The starting design was a 121-residue nanobody set against a bacterial DUF7417 domain-containing protein, with all three CDR loops and part of its framework facing the target. Structures and binding changes alike came from a computational model that assessed predicted interfaces, and nothing was measured.

The target sequence was: MNQKEIGDLIDSVIDYEMGEMPADKVTPFFQQLIDSGLAWSLQGFYGRHARSLIDSGLCHMDQGRRPNLSGS

The nanobody began as: QVQLQESGGGLEQPGGSLRLSCATSGVTSDLALLGWYRQAPGKQRELVATFLGSDRIFYADFVEGRFTISRDNAKNTVYLQMNGLRPEDTAVYYCHALPDGGLGSEKSNYWGQGTQVTVSS

Folding the sequences together gives this model.
């Protein structure tokens, strides 16, 4: 993910926190957080919800796109 | 009440330097974002630099190593050191804080009043 895409994703975090994100965009948004590693940097709720989405099969971790997260 | 107070803006020549400060108060929880945005006349506000959670930092591409974000725990202050200033850096610079866990209740998204940075040509 390039710097522009990461910047846009940070702006989306603000939209999410402000309650402005449509429900059908939330899962793709969390997939982007997972792909970029931001789910784990933003901490707390974001990490827990991202894990829940992975466990339920709605999101996934892709080992081929970046260095693998060991043990997760 | 969360308050953000910026200072340090001003008029500089190209190649000059400024150090922006943002004093934070009333923050008692972890922050998901803490950093700086800017807005030039007639343009949309854009991200300059921010802390992401506890220790990760993001810089926009246009920063090109010229700006450095830092913070001082003793003073509850976040800084933006701006070097190599260019006329295109002219904007109002805003401090921004987003507390972790502010799930769209009231004002979880906090902005300062802004400080003007002007770089003459």
């Amino acid at each position: 993910m390039n710097q522009k895409e990461i910047g846009d994703l940070i702006d989306s975090v603000i939209d999410y926190e402000m309650g402005e994100m449509p429900a059908d965009k939330v899962t793709p948004f969390f997939q982007q957080l997972i792909d970029s590693g931001l789910a784990w940097s933003l901490q707390g709720f974001y990490g827990r919800h991202a894990r829940s989405l992975i466990d339920s099969g709605l999101c996934h971790m892709d080992q081929g796109r970046r260095p693998n997260l060991s043990g997760s | 009440q969360v308050q953000l107070q910026e200072s340090g803006g001003g008029l500089e020549q190209p190649g000059g330097s400024l150090r922006l400060s943002c004093a934070t108060s009333g923050v008692t929880s972890d922050l998901a974002l803490l950093g700086w945005y800017r807005q030039a006349p007639g343009k949309q506000r854009e991200l300059v630099a921010t802390f992401l959670g506890s220790d990760r930092i993001f810089y926009a591409d246009f920063v090109e190593g010229r700006f450095t974000i830092s913070r001082d725990n003793a003073k509850n202050t976040v800084y933006l050191q701006m070097n190599g200033l260019r006329p295109e850096d002219t904007a109002v610079y805003y401090c921004h804080a987003l507390p972790d866990g502010g799930l769209g209740s009231e004002k979880s998204n906090y902005w300062g009043q802004g400080t003007q940075v002007t770089v003459s040509s």

Residues are numbered sequentially along each chain, without an antibody numbering scheme. The binder's Leu33, Leu47, Leu52, Phe58 and Leu98 covered a largely nonpolar helical face around the target's Ile10 and Ile14. At the edges, CDR1 met the target's Gln43, CDR2 reached Gln3 and Ser41, and CDR3 lay along Glu17 and Met18. Each trial was compared with the best design so far, called the parent sequence.

The first trial changed alanine 32 to tryptophan in CDR1, where the alanine had grazed the target's Leu42 and Gln43. Predicted binding was about the same. The indole rested against both residues, but the binder's Leu31 lost its backbone hydrogen bond to Gln43, perhaps cancelling the gain. The swap was dropped.

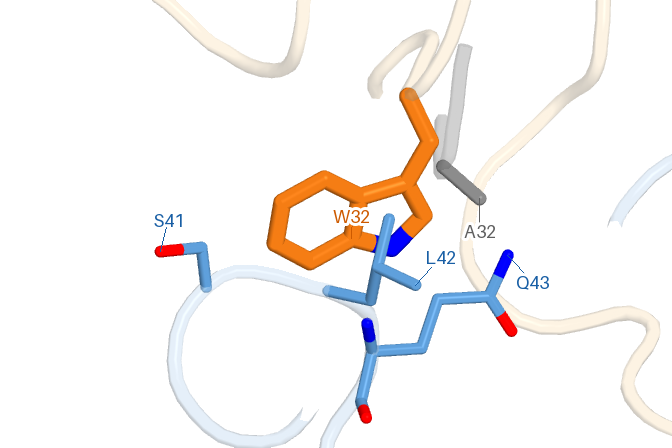
Alanine 32 to tryptophan near the target's Ser41, Leu42 and Gln43, with the old side chain gray, the new one orange and target residues blue. The close-ups each come from a single predicted structure, whose polar contacts are dashed; the discussion ignores those that don't recur across predictions.

Trial 2 took glycine 53 to leucine, at a CDR2 position just within reach of the target's Ser41 and Gln43. This was expected to hurt and was not kept. The complex could not be modelled confidently, leaving crowding or a loop's need for glycine flexibility as conjectures.

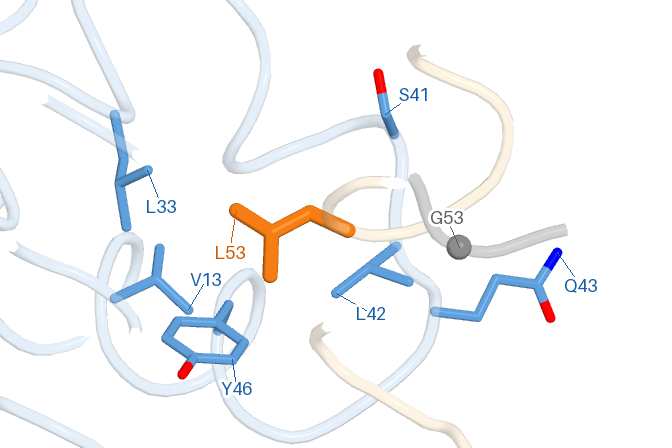
Glycine 53 to leucine, with the target's Ser41, Leu42 and Gln43 among the residues drawn.

In trial 3, the swap was leucine 33 to tyrosine, replacing a CDR1 side chain that lay on the target's Ile10 and Ile14. The variant was predicted to bind far worse and was discarded. No reliable arrangement emerged, though a bulky ring tipped with a hydroxyl plausibly suited this nonpolar patch poorly.

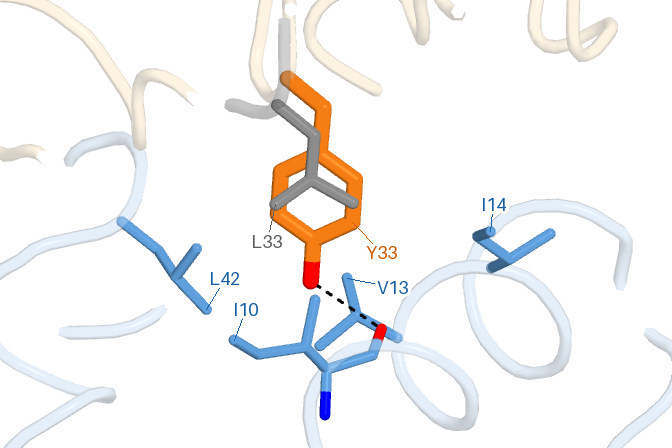
Leucine 33 to tyrosine beside the target's Ile10, Val13, Ile14 and Leu42.

Trial 4 paired leucine 98 to asparagine with asparagine 109 to methionine, both in CDR3. The leucine had touched the target's Ile14 and Glu17, and the asparagine Met18. Together they made little predicted difference, and the parent sequence stood. Asn98 kept only Glu17, while Met109 reached Ile14 as well as Met18, so one nonpolar side chain may have substituted for the other.

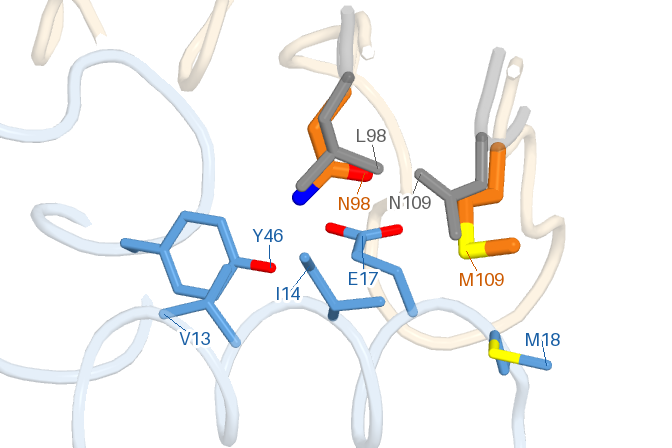
Leucine 98 to asparagine and asparagine 109 to methionine, near the target's Ile14, Glu17 and Met18.

Trial 5 changed leucine 52 to isoleucine in CDR2, where the leucine had sat against the target's Ile10 and Leu38. The swap was expected to help and entered the parent sequence. Isoleucine kept those partners and added Ser41 and Leu42, while the binder's Leu33 shifted from Ile14 toward Leu42. Since the two side chains are isomers, the likely explanation was shape: branching nearer the backbone seemed to fit this hydrophobic hollow more closely.

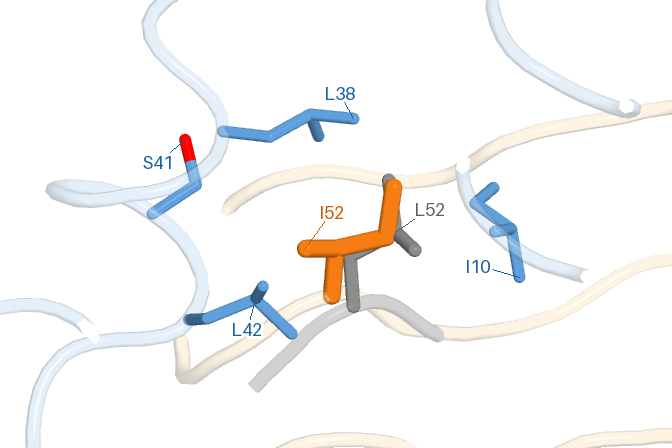
Leucine 52 to isoleucine among the target's Ile10, Leu38, Ser41 and Leu42.

Trial 6 tested glutamate 106 to valine, at a CDR3 position that brushed the target's Glu17. The prediction hardly moved, and the glutamate stayed. Valine made no lasting contact, suggesting that this position lay too far out for its charge to matter much.

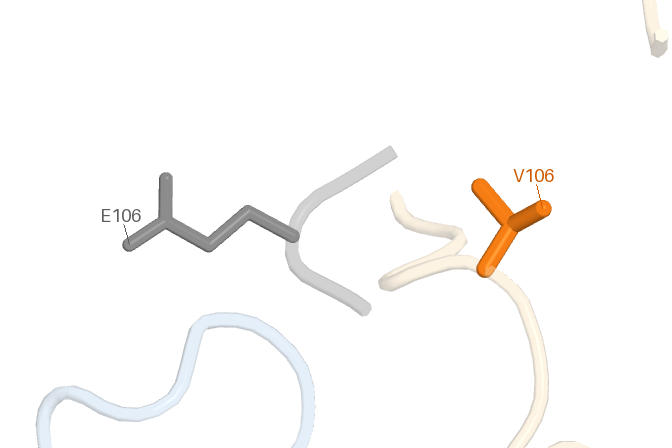
Glutamate 106 to valine, with the old binder laid onto the new pose and no target residue close enough to draw.

Trial 7 combined proline 99 to arginine with asparagine 109 to glutamate in CDR3. The proline had no regular partner, and the asparagine lay against the target's Met18. This pair was predicted to bind better and was carried forward. Arg99 only skimmed Glu17, and Glu109 remained on Met18. Elsewhere, the binder's Leu33 returned to Ile14, Leu98 reached Val13 and Arg56 hydrogen-bonded to the backbone of Ser36, although Tyr37 lost its bond to Asp11. The benefit may have come from this resettling, and neither swap could be credited alone.

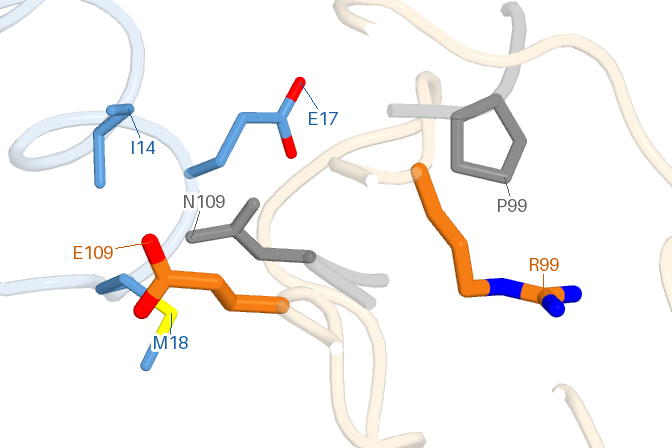
Proline 99 to arginine and asparagine 109 to glutamate, with the target's Ile14, Glu17 and Met18.

Trial 8 changed lysine 107 to arginine, at a CDR3 position with no consistent target contact. It was expected neither to help nor to hurt, and was set aside. Arginine kept the positive charge and likewise found no partner.

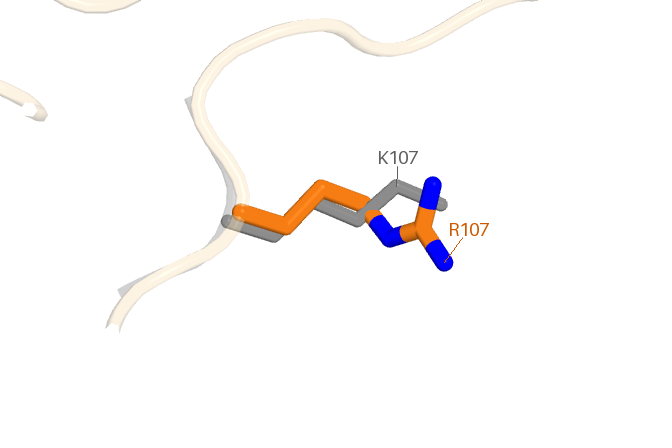
Lysine 107 to arginine, with no target residue near enough to be drawn.

Trial 9 brought together isoleucine 52 to leucine, serine 54 to aspartate and arginine 99 to proline. The isoleucine had been nestled among the target's Ile10, Leu38 and Leu42, while the serine had grazed Ser41 and Gln43 and the arginine Glu17. The combination was expected to hurt, so the parent sequence was retained. Leu52 lost Leu42, whereas Asp54 and Pro99 kept the same faint contacts. This agreed with trial 5, though the other swaps may have contributed.

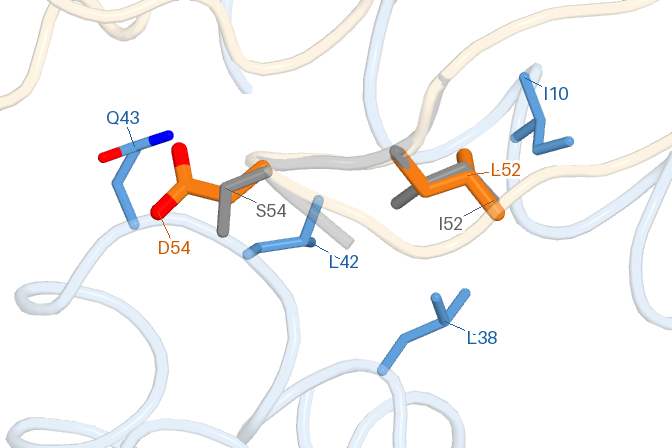
Isoleucine 52 to leucine and serine 54 to aspartate, near the target's Ile10, Leu38, Leu42 and Gln43.

Trial 10 made the swaps glycine 53 to alanine, serine 54 to proline and leucine 103 to glycine. All had been marginal, the CDR2 pair near the target's Ser41 to Gln43 and the CDR3 leucine near Tyr16 and Glu17. The design was predicted to bind far worse and went no further. Ala53 met Ser41, but Pro54 and Gly103 held no contact. The binder's Ile52 lost Leu42, and Arg56 lost Ser36 and Leu38 while bonding to Ser41. Stiffening the CDR2 turn may have displaced these neighbours.

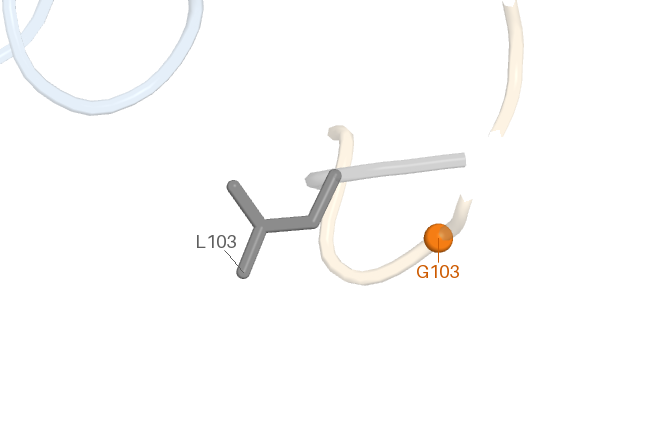
Leucine 103 to glycine, with the old binder laid onto the new pose and no target residue within drawing range.

Trial 11 joined isoleucine 52 to leucine with arginine 56 to methionine. The isoleucine had contacted the target's Ile10, Leu38 and Leu42; the arginine had lain along Leu38 and Ser41 and bonded to the Ser36 backbone. Predicted binding was worse, and neither swap was kept. Leu52 again lost Leu42, and methionine preserved the packing but could not donate the hydrogen bond. New bonds from the binder's Ser54 and Asp55 to Ser41 apparently did not compensate.

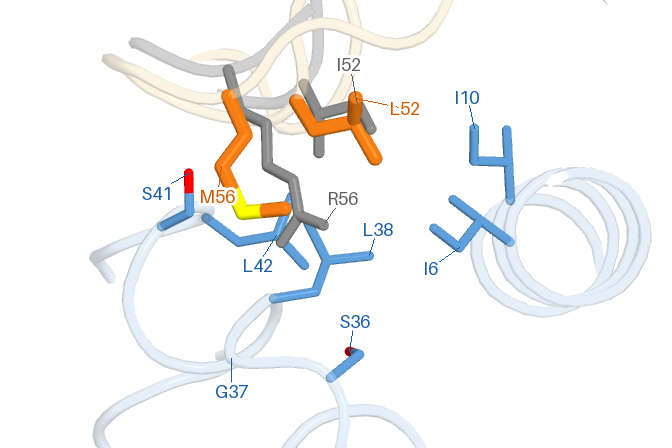
Arginine 56 to methionine and isoleucine 52 to leucine, with the target's Ile10, Ser36, Leu38, Ser41 and Leu42.

Trial 12 comprised leucine 33 to phenylalanine, isoleucine 52 to leucine and aspartate 100 to valine. Both aliphatic residues had touched the target's Ile10, with Leu33 also on Ile14 and Ile52 on Leu38 and Leu42. The aspartate, in CDR3, had rested on Tyr46 near the like-charged Glu17. The set was expected to hurt and was dropped. Phe33 added Val13 and Val100 added Gln43, but Leu52 lost Leu42 and the binder's His96 left Ile14. A ring could thus be modelled at position 33, though its own effect was unresolved.

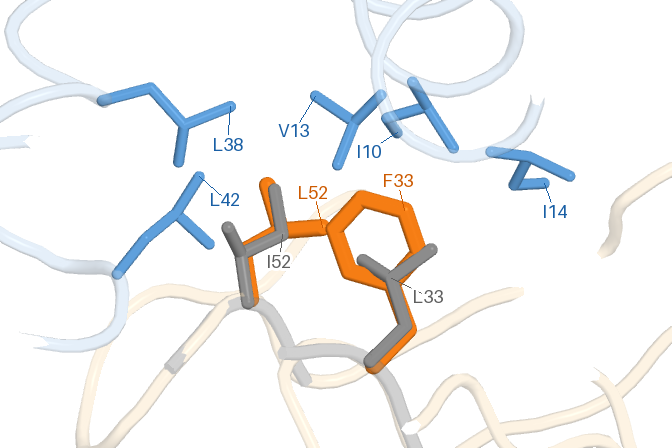
Isoleucine 52 to leucine and leucine 33 to phenylalanine, against the target's Ile10, Val13, Ile14, Leu38 and Leu42.

In trial 13, isoleucine 52 to leucine accompanied phenylalanine 58 to isoleucine and glycine 102 to arginine. The isoleucine had occupied its usual hollow, the CDR2 phenylalanine had spanned the target's Gln3, Ile6, Gly7 and Ile10, and the CDR3 glycine's backbone had bonded to Glu17. Far worse binding was predicted, leaving the parent sequence unchanged. Ile58 reached only Ile6 and Ile10, Arg102 found no partner, and both Leu52 and the binder's Leu47 lost Ile10. Glycine leaves a flat spot on a helix, and a ring probably covered Gly7 better than a branched chain could.

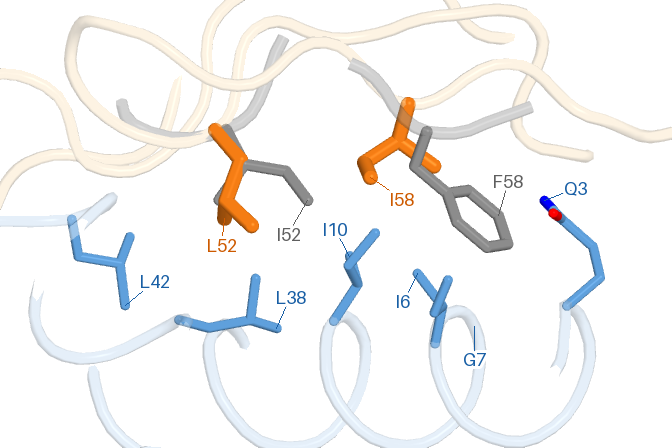
Isoleucine 52 to leucine and phenylalanine 58 to isoleucine, with the target's Gln3, Ile6, Gly7, Ile10, Leu38 and Leu42.

Trial 14 coupled isoleucine 52 to leucine, at the target's Ile10, Leu38 and Leu42, with serine 108 to alanine, at a CDR3 position on the fringe of Glu17 and Met18. These swaps were expected to hurt and were not retained. Ala108 settled against Glu17, but Leu52 lost Leu42 and the binder's Arg56 slipped off Leu38, again suggesting a looser fit around leucine.

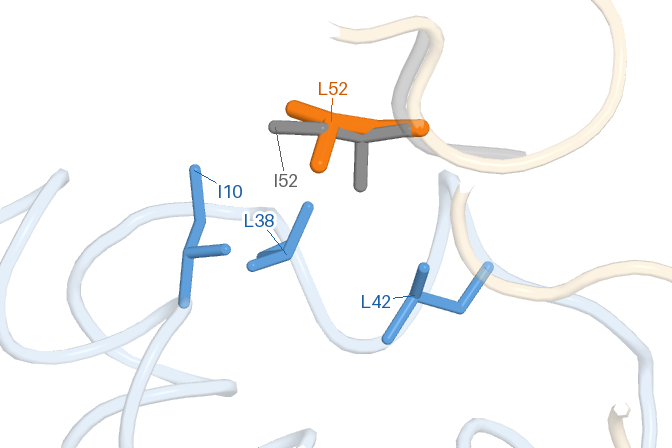
Isoleucine 52 to leucine beside the target's Ile10, Leu38 and Leu42.

Trial 15 tested phenylalanine 58 to glutamine with glutamate 109 to tryptophan. The phenylalanine had covered the target's helix from Gln3 to Ile10, and the glutamate had touched Met18. The variant was predicted to bind far worse and was abandoned. Gln58 bonded to the Gln3 backbone but uncovered Gly7, while Trp109 reached Glu17 and Met18. As in trial 13, the binder's Leu47 lost Ile10, and Tyr59 also lost its bond to Gln3. The missing ring was the likelier cause, although it was never removed alone.

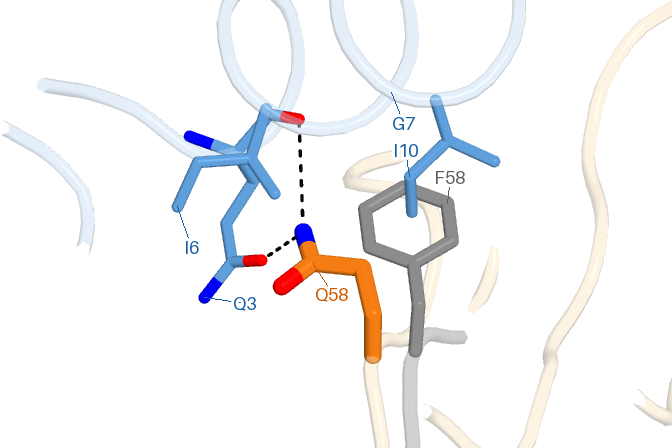
Phenylalanine 58 to glutamine, with the target's Gln3, Ile6, Gly7 and Ile10.

Trial 16 combined tyrosine 59 to leucine, aspartate 100 to tyrosine and leucine 103 to valine. The CDR2 tyrosine had bonded through its backbone to the target's Gln3, the aspartate had sat on Tyr46 near Glu17, and the leucine had skirted Tyr16 and Glu17. This combination was expected to help and became the parent sequence. Leu59 kept the backbone bond, and Val103 had no stable contact. Tyr100 lay against Glu17, Leu42, Gln43 and Tyr46 and hydrogen-bonded to the Gln43 backbone. Replacing a repelled charge with a broad ring was a plausible source of the gain, but that swap was not isolated.

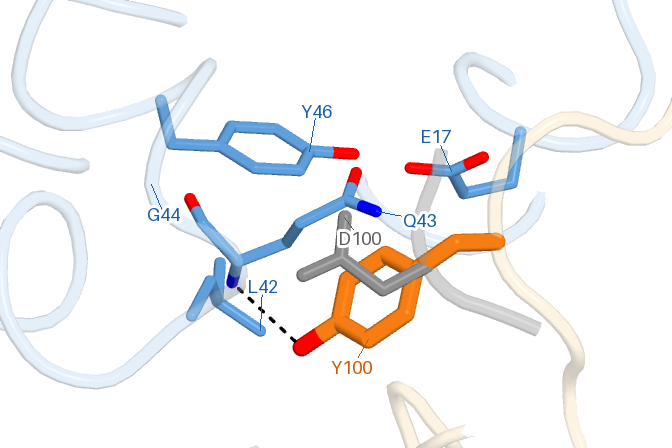
Aspartate 100 to tyrosine among the target's Glu17, Leu42, Gln43, Gly44 and Tyr46.

This design was the best overall, with a confidently modelled interface, and was predicted to bind far better than the start. It carried the swaps to Ile52, Leu59, Arg99, Tyr100, Val103 and Glu109.

Its sequence was: QVQLQESGGGLEQPGGSLRLSCATSGVTSDLALLGWYRQAPGKQRELVATFIGSDRIFLADFVEGRFTISRDNAKNTVYLQMNGLRPEDTAVYYCHALRYGGVGSEKSEYWGQGTQVTVSS

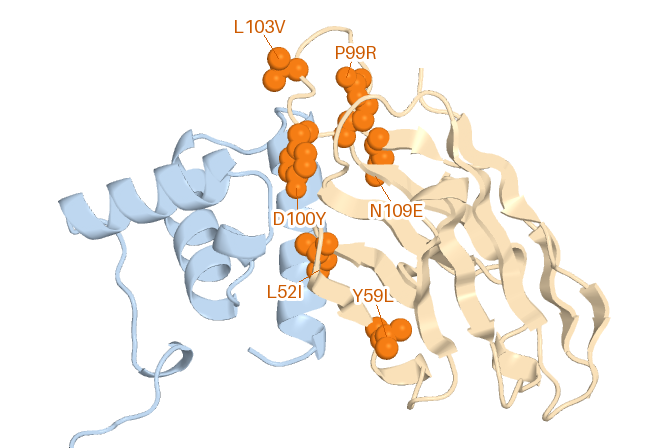
The whole final complex, with the target pale blue, the binder pale orange and side chains that differ from the start as orange spheres.

The predictions favored a closely fitted nonpolar core: isoleucine at binder position 52 against the target's Ile10, Leu38 and Leu42, leucine at 33 over Ile10 and Ile14, and phenylalanine at 58 across Gly7. With less certainty, since these were only varied in combination, they favored arginine at 56 bonding to the target's Ser36 backbone and tyrosine at 100 between Glu17 and the loop around Gln43. They weighed against tyrosine at 33, leucine at 52, loss of the ring at 58 and replacement of the binder's Gly53, especially together with proline at 54. The swaps at the outlying binder positions 106 and 107 offered no predicted benefit.